Editing a nanobody against a HalOD1 domain

The starting design is a 121-residue nanobody that meets a patch of helices and loops on its target, a HalOD1 output domain-containing protein from an unclassified Haladaptatus. Every structure and binding effect described here comes from computation, not measurement.

Target sequence: MDDTNTQTPPIDPPRTTRSPHTPMSELVIQAVADAEECDPLMIAPPLYDVIDPDALDAIYARASPRIEFDYADYHIEITPARRVTLQTQ

Starting nanobody: QVQLVESGGGLVQAGGSLRLSCAASGFTENIVAAHWYRQAPGKEREWVAAISLDTPRTHYADSVKGRFTISRDNAKNTVYLQMNSLKPEDTAVYYCNVLKRRSRFYADQYWGQGTQVTVSA

The two are predicted to dock like this:
């Protein structure tokens, strides 16, 4: 007896992988470190005292919202284009 | 790993001074920054001061500027916090924190057990 053993592989769910982009937390840290002209690990207070960097990265893994927050003497805006801007206060 | 031991806390009257020490031991290479934090009862932990261990940079919270000085002795792997003109509001457990570099943006953090500072009115 012929067996029509045609198995379609399960359709994979859509990938939920994060963009290969630089993590948003690194972009924020880099922008501040550039403005302060210092090593990224020397910015103060530490960014994690102001905003959870892992949470920030997770937000931008599959979305591009506009987020604003204050950090040290800066007002920080993250645009949907993933651009970080700093305004001194 | 890195072990941190804070010392120098105690009871002091308002207007007095204390000097806190944070001695690091273990695998201390690539420690690049140190911080002091404090936590008062019922409050969230508060950043106090930071020092770079390889440049002259220091930073202070506004609440302590002009009264506290962070410093270091790299030969002893020790960071200090000189606290002058102490106020009852400075009463807290003070914690030392160091950053050991893993990469440009990432560090392992190490914390001490804390030292109590009590400032009486």

Residues are numbered sequentially along each chain. The nanobody's CDR3 loop lays Phe105 across the target's Glu26, Ile29, Gln30 and Pro40, while its Tyr106 hydrogen bonds to Glu26 and its Arg101 forms a salt bridge with Asp39. CDR1 and CDR2 cover the target's Leu41 and Met42, and the framework reaches the stretch from Ala44 to Asp49. Each variant edits the parent, the best design so far, which is replaced only when a variant improves on it.

The first variant changes asparagine 30 to glycine and arginine 102 to threonine, and is predicted to be tolerated, with about the same standing as the parent. Neither position holds a lasting contact with the target before or after, which may explain the indifference. The parent stays.

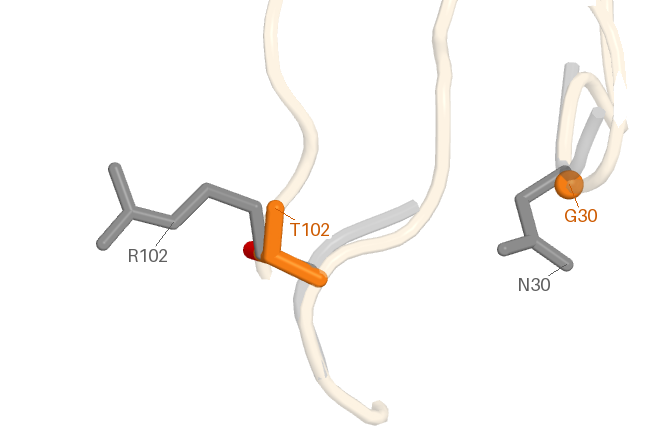
Asparagine 30 to glycine and arginine 102 to threonine, with old side chains gray and new ones orange; target residues, blue in close-ups, are too distant to appear. Here and below, any dashes link polar atoms that lie close in one sampled model; a bond that most other predictions lack is treated as absent in the text.

Alanine 33 to serine with arginine 101 to glutamate is predicted to be severely damaging. The model cannot place this variant reliably. In the parent, Ala33 touches the target's Met42 and Arg101 pairs with Asp39. Facing that aspartate with another acid is a plausible cause, though the serine may contribute.

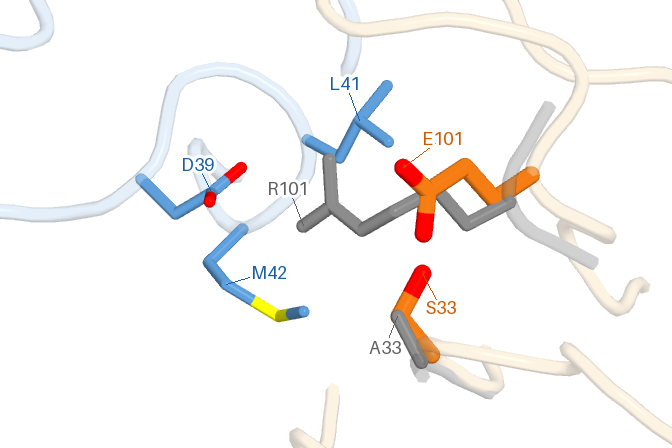
Arginine 101 to glutamate and alanine 33 to serine, with the target's Asp39, Leu41 and Met42.

With serine 52 to tyrosine, the nanobody is predicted to bind more weakly. The tyrosine keeps the contact with the target's Met42 and adds a hydrogen bond to its backbone, but the nanobody's Arg57 loses one to the backbone of Glu37. The larger side chain may unsettle CDR2.

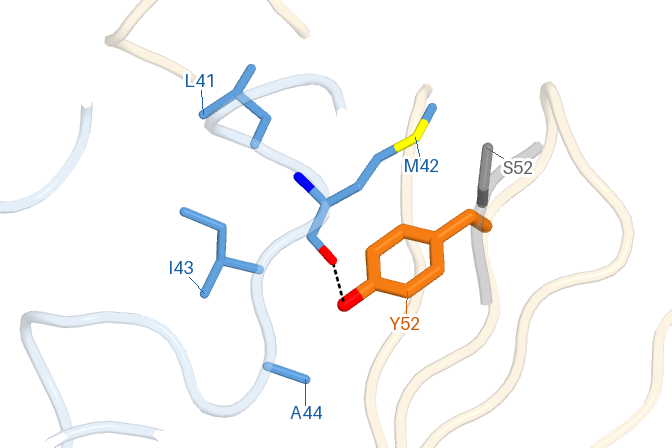
Serine 52 to tyrosine, beside the target's Leu41, Met42, Ile43 and Ala44.

Valine 32 to alanine plus phenylalanine 105 to tyrosine is less likely to bind, by the model. Tyr105 keeps the old ring's contacts and adds a hydrogen bond to the target's Gln30, but the shorter Ala32 only grazes Leu41. Other contacts shift too: the nanobody's Tyr37 lets go of Asp49, and its Asp54 approaches the like-charged Asp39. Either edit could be responsible.

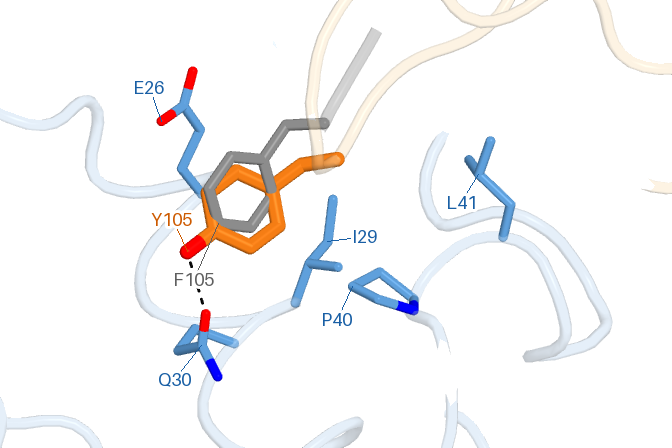
Phenylalanine 105 to tyrosine, among the target's Glu26, Ile29, Gln30, Pro40 and Leu41.

Changing lysine 100 to glutamate and arginine 104 to tyrosine is predicted to be advantageous. Position 100 stays off the interface. Where Arg104 met only the target's Pro40, Tyr104 also lies against Gln30 and hydrogen bonds to it. That makes the tyrosine the likelier source of the gain, although the pair cannot prove it. Both edits enter the parent.

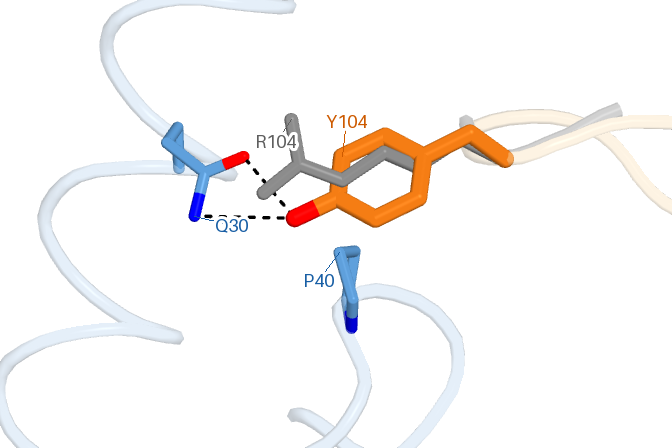
Arginine 104 to tyrosine, with the target's Gln30 and Pro40.

A variant combining arginine 57 to asparagine and tyrosine 106 to phenylalanine is predicted to bind far more weakly. In the current parent, Arg57 forms a salt bridge with the target's Glu36 and touches Cys38; the short, neutral asparagine does neither. Phe106 lacks the hydroxyl for a hydrogen bond to Glu26 and merely brushes it. Either loss could be costly.

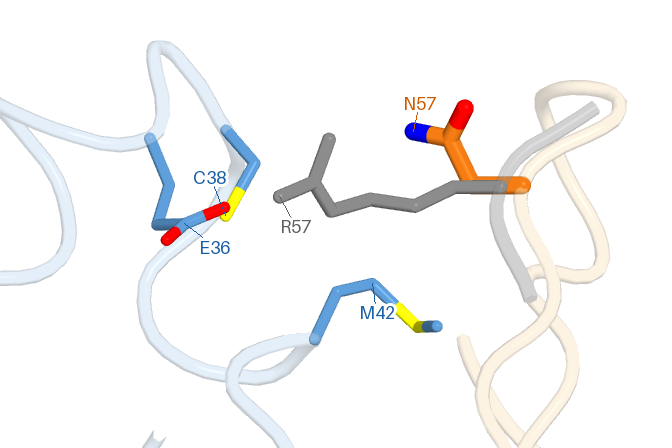
Arginine 57 to asparagine, with the target's Glu36, Cys38 and Met42.

Tyrosine 104 to phenylalanine, on its own, is predicted to be strongly damaging. The ring still rests on the target's Pro40, but both the hydrogen bond and the packing with Gln30 disappear. Since only a hydroxyl is removed, that group appears to anchor this part of CDR3.

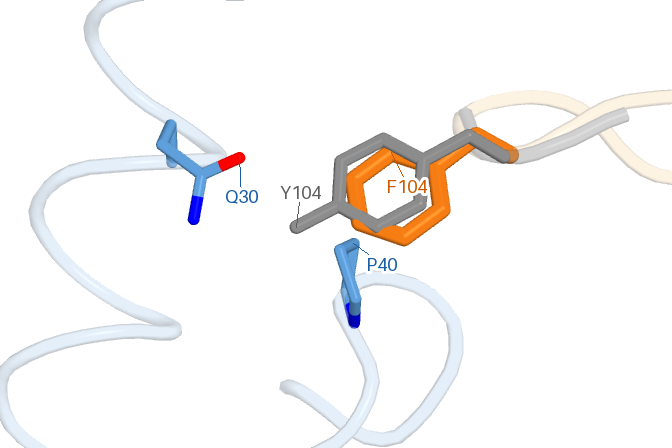
Tyrosine 104 to phenylalanine, next to the target's Gln30 and Pro40.

Leucine 53 to arginine together with aspartate 54 to glutamate makes binding more likely, by the model. Neither CDR2 position engages the target consistently, before or after, so the contacts do not explain the gain. An added positive charge might suit this acidic surface, but that is conjecture. This variant becomes the parent.

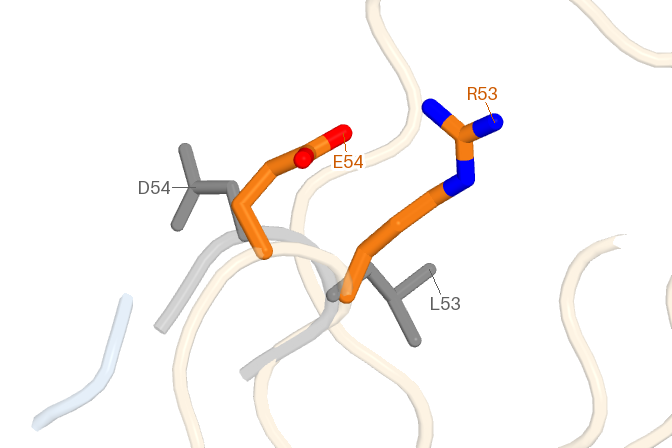
Aspartate 54 to glutamate and leucine 53 to arginine, with no target residue near enough to draw.

Phenylalanine 105 to aspartate is predicted to be highly damaging, and yields no dependable binding position. The parent's ring spans the target's Glu26, Ile29, Gln30 and Pro40. A small acid would probably leave that surface uncovered while repelling Glu26.

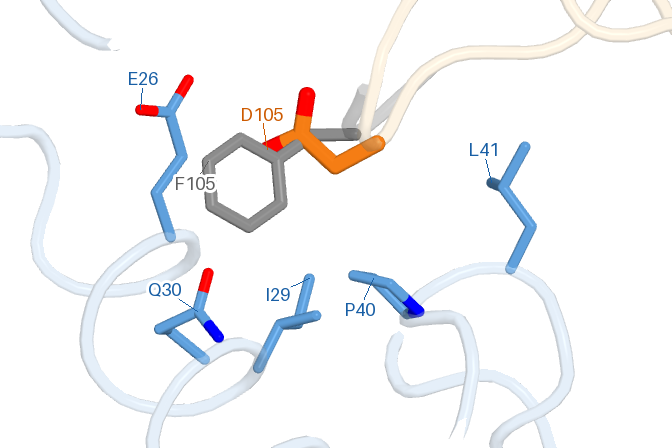
Phenylalanine 105 to aspartate, laid onto the parent's pose, with the target's Glu26, Ile29, Gln30, Pro40 and Leu41.

For serine 52 to isoleucine with tyrosine 106 to valine, the prediction is much weaker binding. Ile52 still meets the target's Met42, although the nanobody's Ala33 no longer does. Val106 gives up Glu26 entirely and only skims Leu41. The lost hydrogen bond is one suspect, and crowding around Met42 is another.

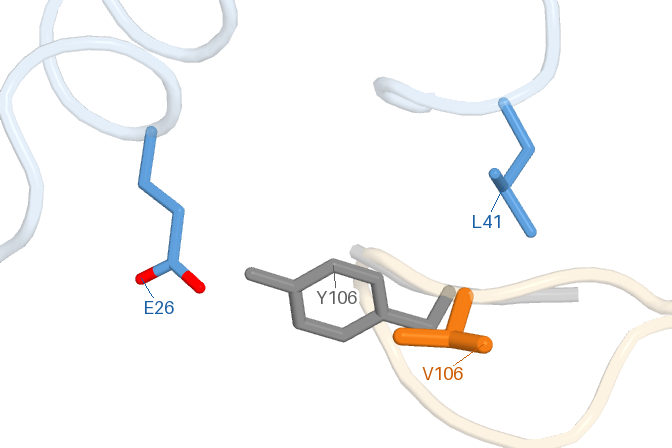
Tyrosine 106 to valine, with the target's Glu26 and Leu41.

Serine 103 to arginine leaves the nanobody far less likely to bind, by the model, which finds no convincing arrangement for the complex. The serine has only a faint contact with the target's Leu41, too little to explain this. Perhaps the loop needs a small residue here to present its aromatic neighbors.

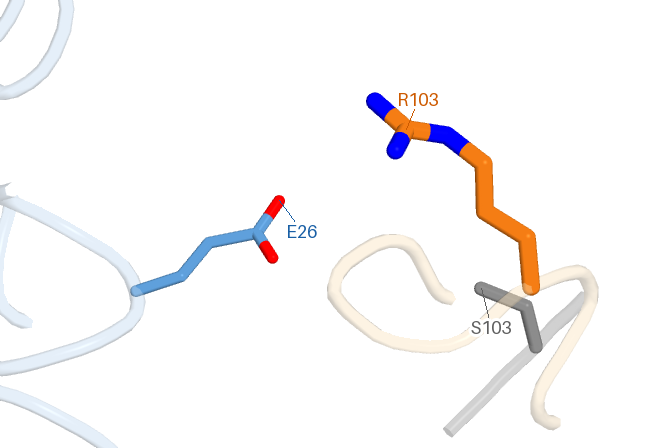
Serine 103 to arginine, with the target's Glu26.

Pairing isoleucine 51 to leucine with tyrosine 106 to isoleucine is predicted to weaken binding greatly. Position 51 keeps its marginal contact with the target's Met42, whereas Ile106 loses both the packing and the hydrogen bond at Glu26. Position 106 is thus the likelier cause, since an aliphatic side chain offers a carboxylate no partner.

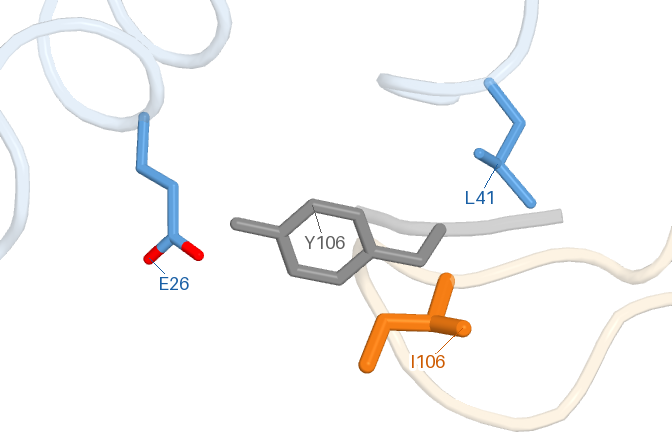
Tyrosine 106 to isoleucine, with the target's Glu26 and Leu41.

Tyrosine 104 to aspartate alongside tyrosine 106 to valine is predicted to be very damaging. The hydrogen bonds to the target's Gln30 and Glu26 both vanish, leaving glancing contacts around Pro40 and Leu41. Aspartate is polar, but it probably lacks the reach and flat surface of a tyrosine.

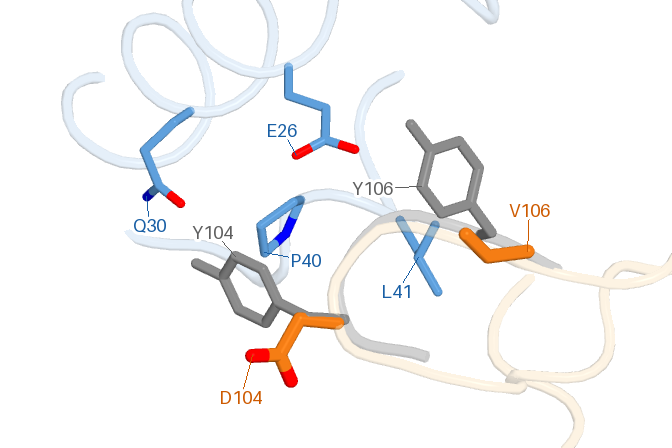
Tyrosine 104 to aspartate and tyrosine 106 to valine, with the target's Glu26, Gln30, Pro40 and Leu41.

With alanine 33 to valine, the nanobody is predicted to bind more tightly. Both residues sit against the target's Met42, so the partner is unchanged, but valine's extra methyl groups probably fit the nonpolar methionine more snugly. The edit is carried into the parent.

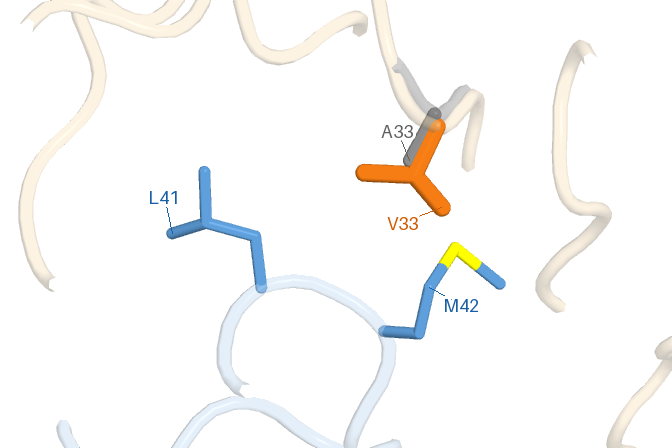
Alanine 33 to valine, beside the target's Leu41 and Met42.

Isoleucine 51 to phenylalanine is predicted to be damaging. The light touch on the target's Met42 goes, the nanobody's Arg57 leaves Cys38, and its Glu54 moves against Met42 and close to the like-charged Asp39. The ring may reshape CDR2 unfavorably without gaining a contact of its own.

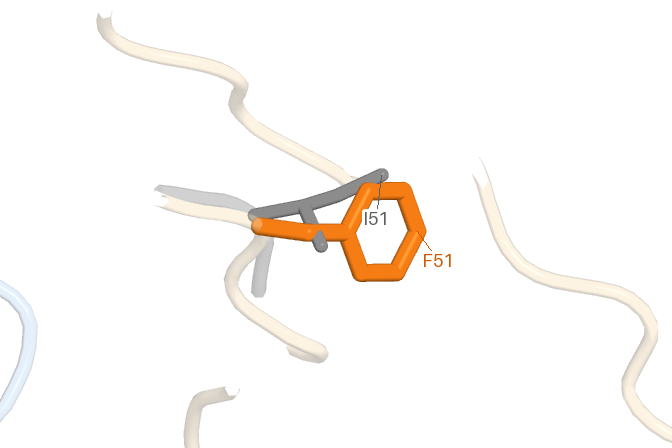
Isoleucine 51 to phenylalanine, with no target residue close enough to show.

Leucine 99 to glycine with tyrosine 104 to phenylalanine is much less likely to bind, by the model. Gly99 drops the leucine's faint contacts with the target's Leu41 and Tyr48, Phe104 loses Gln30, and the nanobody's Tyr106 comes away from Glu26. The phenylalanine was already costly alone, so the glycine's share is unclear.

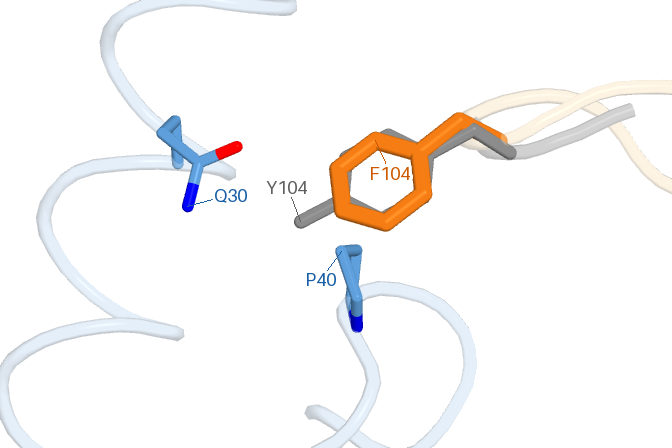
Tyrosine 104 to phenylalanine in the Gly99 variant, with the target's Gln30 and Pro40.

Leucine 99 to arginine with tyrosine 104 to phenylalanine is predicted to bind much more weakly. Arg99 reaches further than leucine, meeting the target's Pro46 and Tyr48 and hydrogen bonding to the latter. Whatever those contacts are worth, they do not appear to make up for Phe104 losing Gln30.

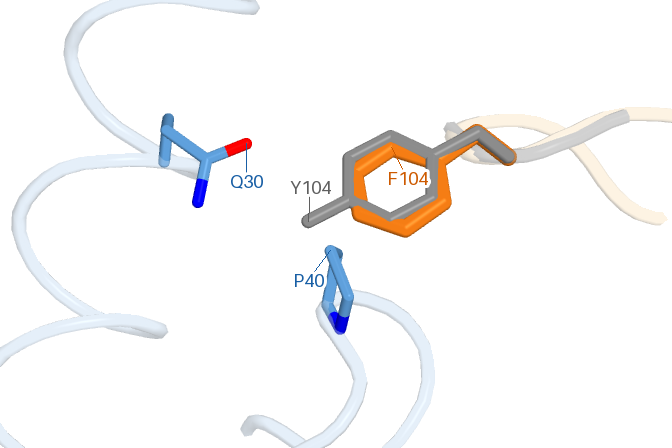
Tyrosine 104 to phenylalanine in the Arg99 variant, with the target's Gln30 and Pro40.

The best design overall carries alanine 33 to valine, leucine 53 to arginine, aspartate 54 to glutamate, lysine 100 to glutamate and arginine 104 to tyrosine. It is predicted to be far more likely to bind than the start, and its interface is modelled with confidence.

Final nanobody: QVQLVESGGGLVQAGGSLRLSCAASGFTENIVVAHWYRQAPGKEREWVAAISRETPRTHYADSVKGRFTISRDNAKNTVYLQMNSLKPEDTAVYYCNVLERRSYFYADQYWGQGTQVTVSA

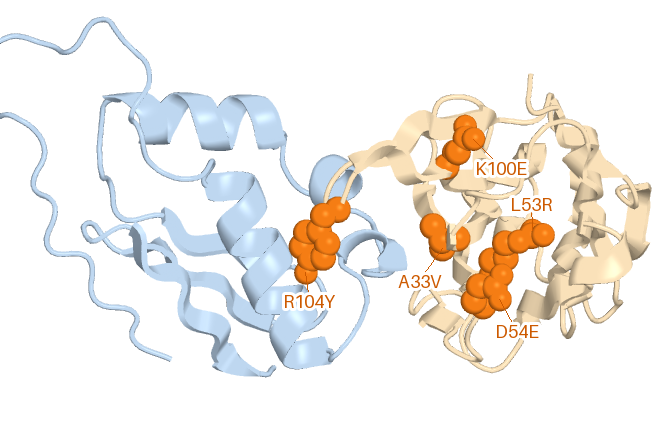
The whole final complex, with the target pale blue, the nanobody pale orange and the side chains that differ from the start as orange spheres.

Against this target, the predictions favor an aromatic run in CDR3: Tyr104 with its hydroxyl on the target's Gln30, Phe105 over Ile29 and Pro40, and Tyr106 bonded to Glu26. They also favor modest nonpolar side chains, Val32 and Val33, against the target's Leu41 and Met42, and arginines at nanobody positions 57 and 101 facing Glu36 and Asp39. Support for Val32, Tyr106 and those arginines is less direct, because they were only replaced in paired edits. The nanobody's His35, Tyr37, Trp47, His59 and Gln109, never edited, hold the target's Ala44 to Asp49 stretch.

The predictions argue against stripping either CDR3 tyrosine of its hydroxyl, putting acids at nanobody positions 101, 104 or 105, and adding bulk at 51, 52 or 103. They favor keeping these anchors intact, since a new hydrogen bond elsewhere does not by itself make a better design.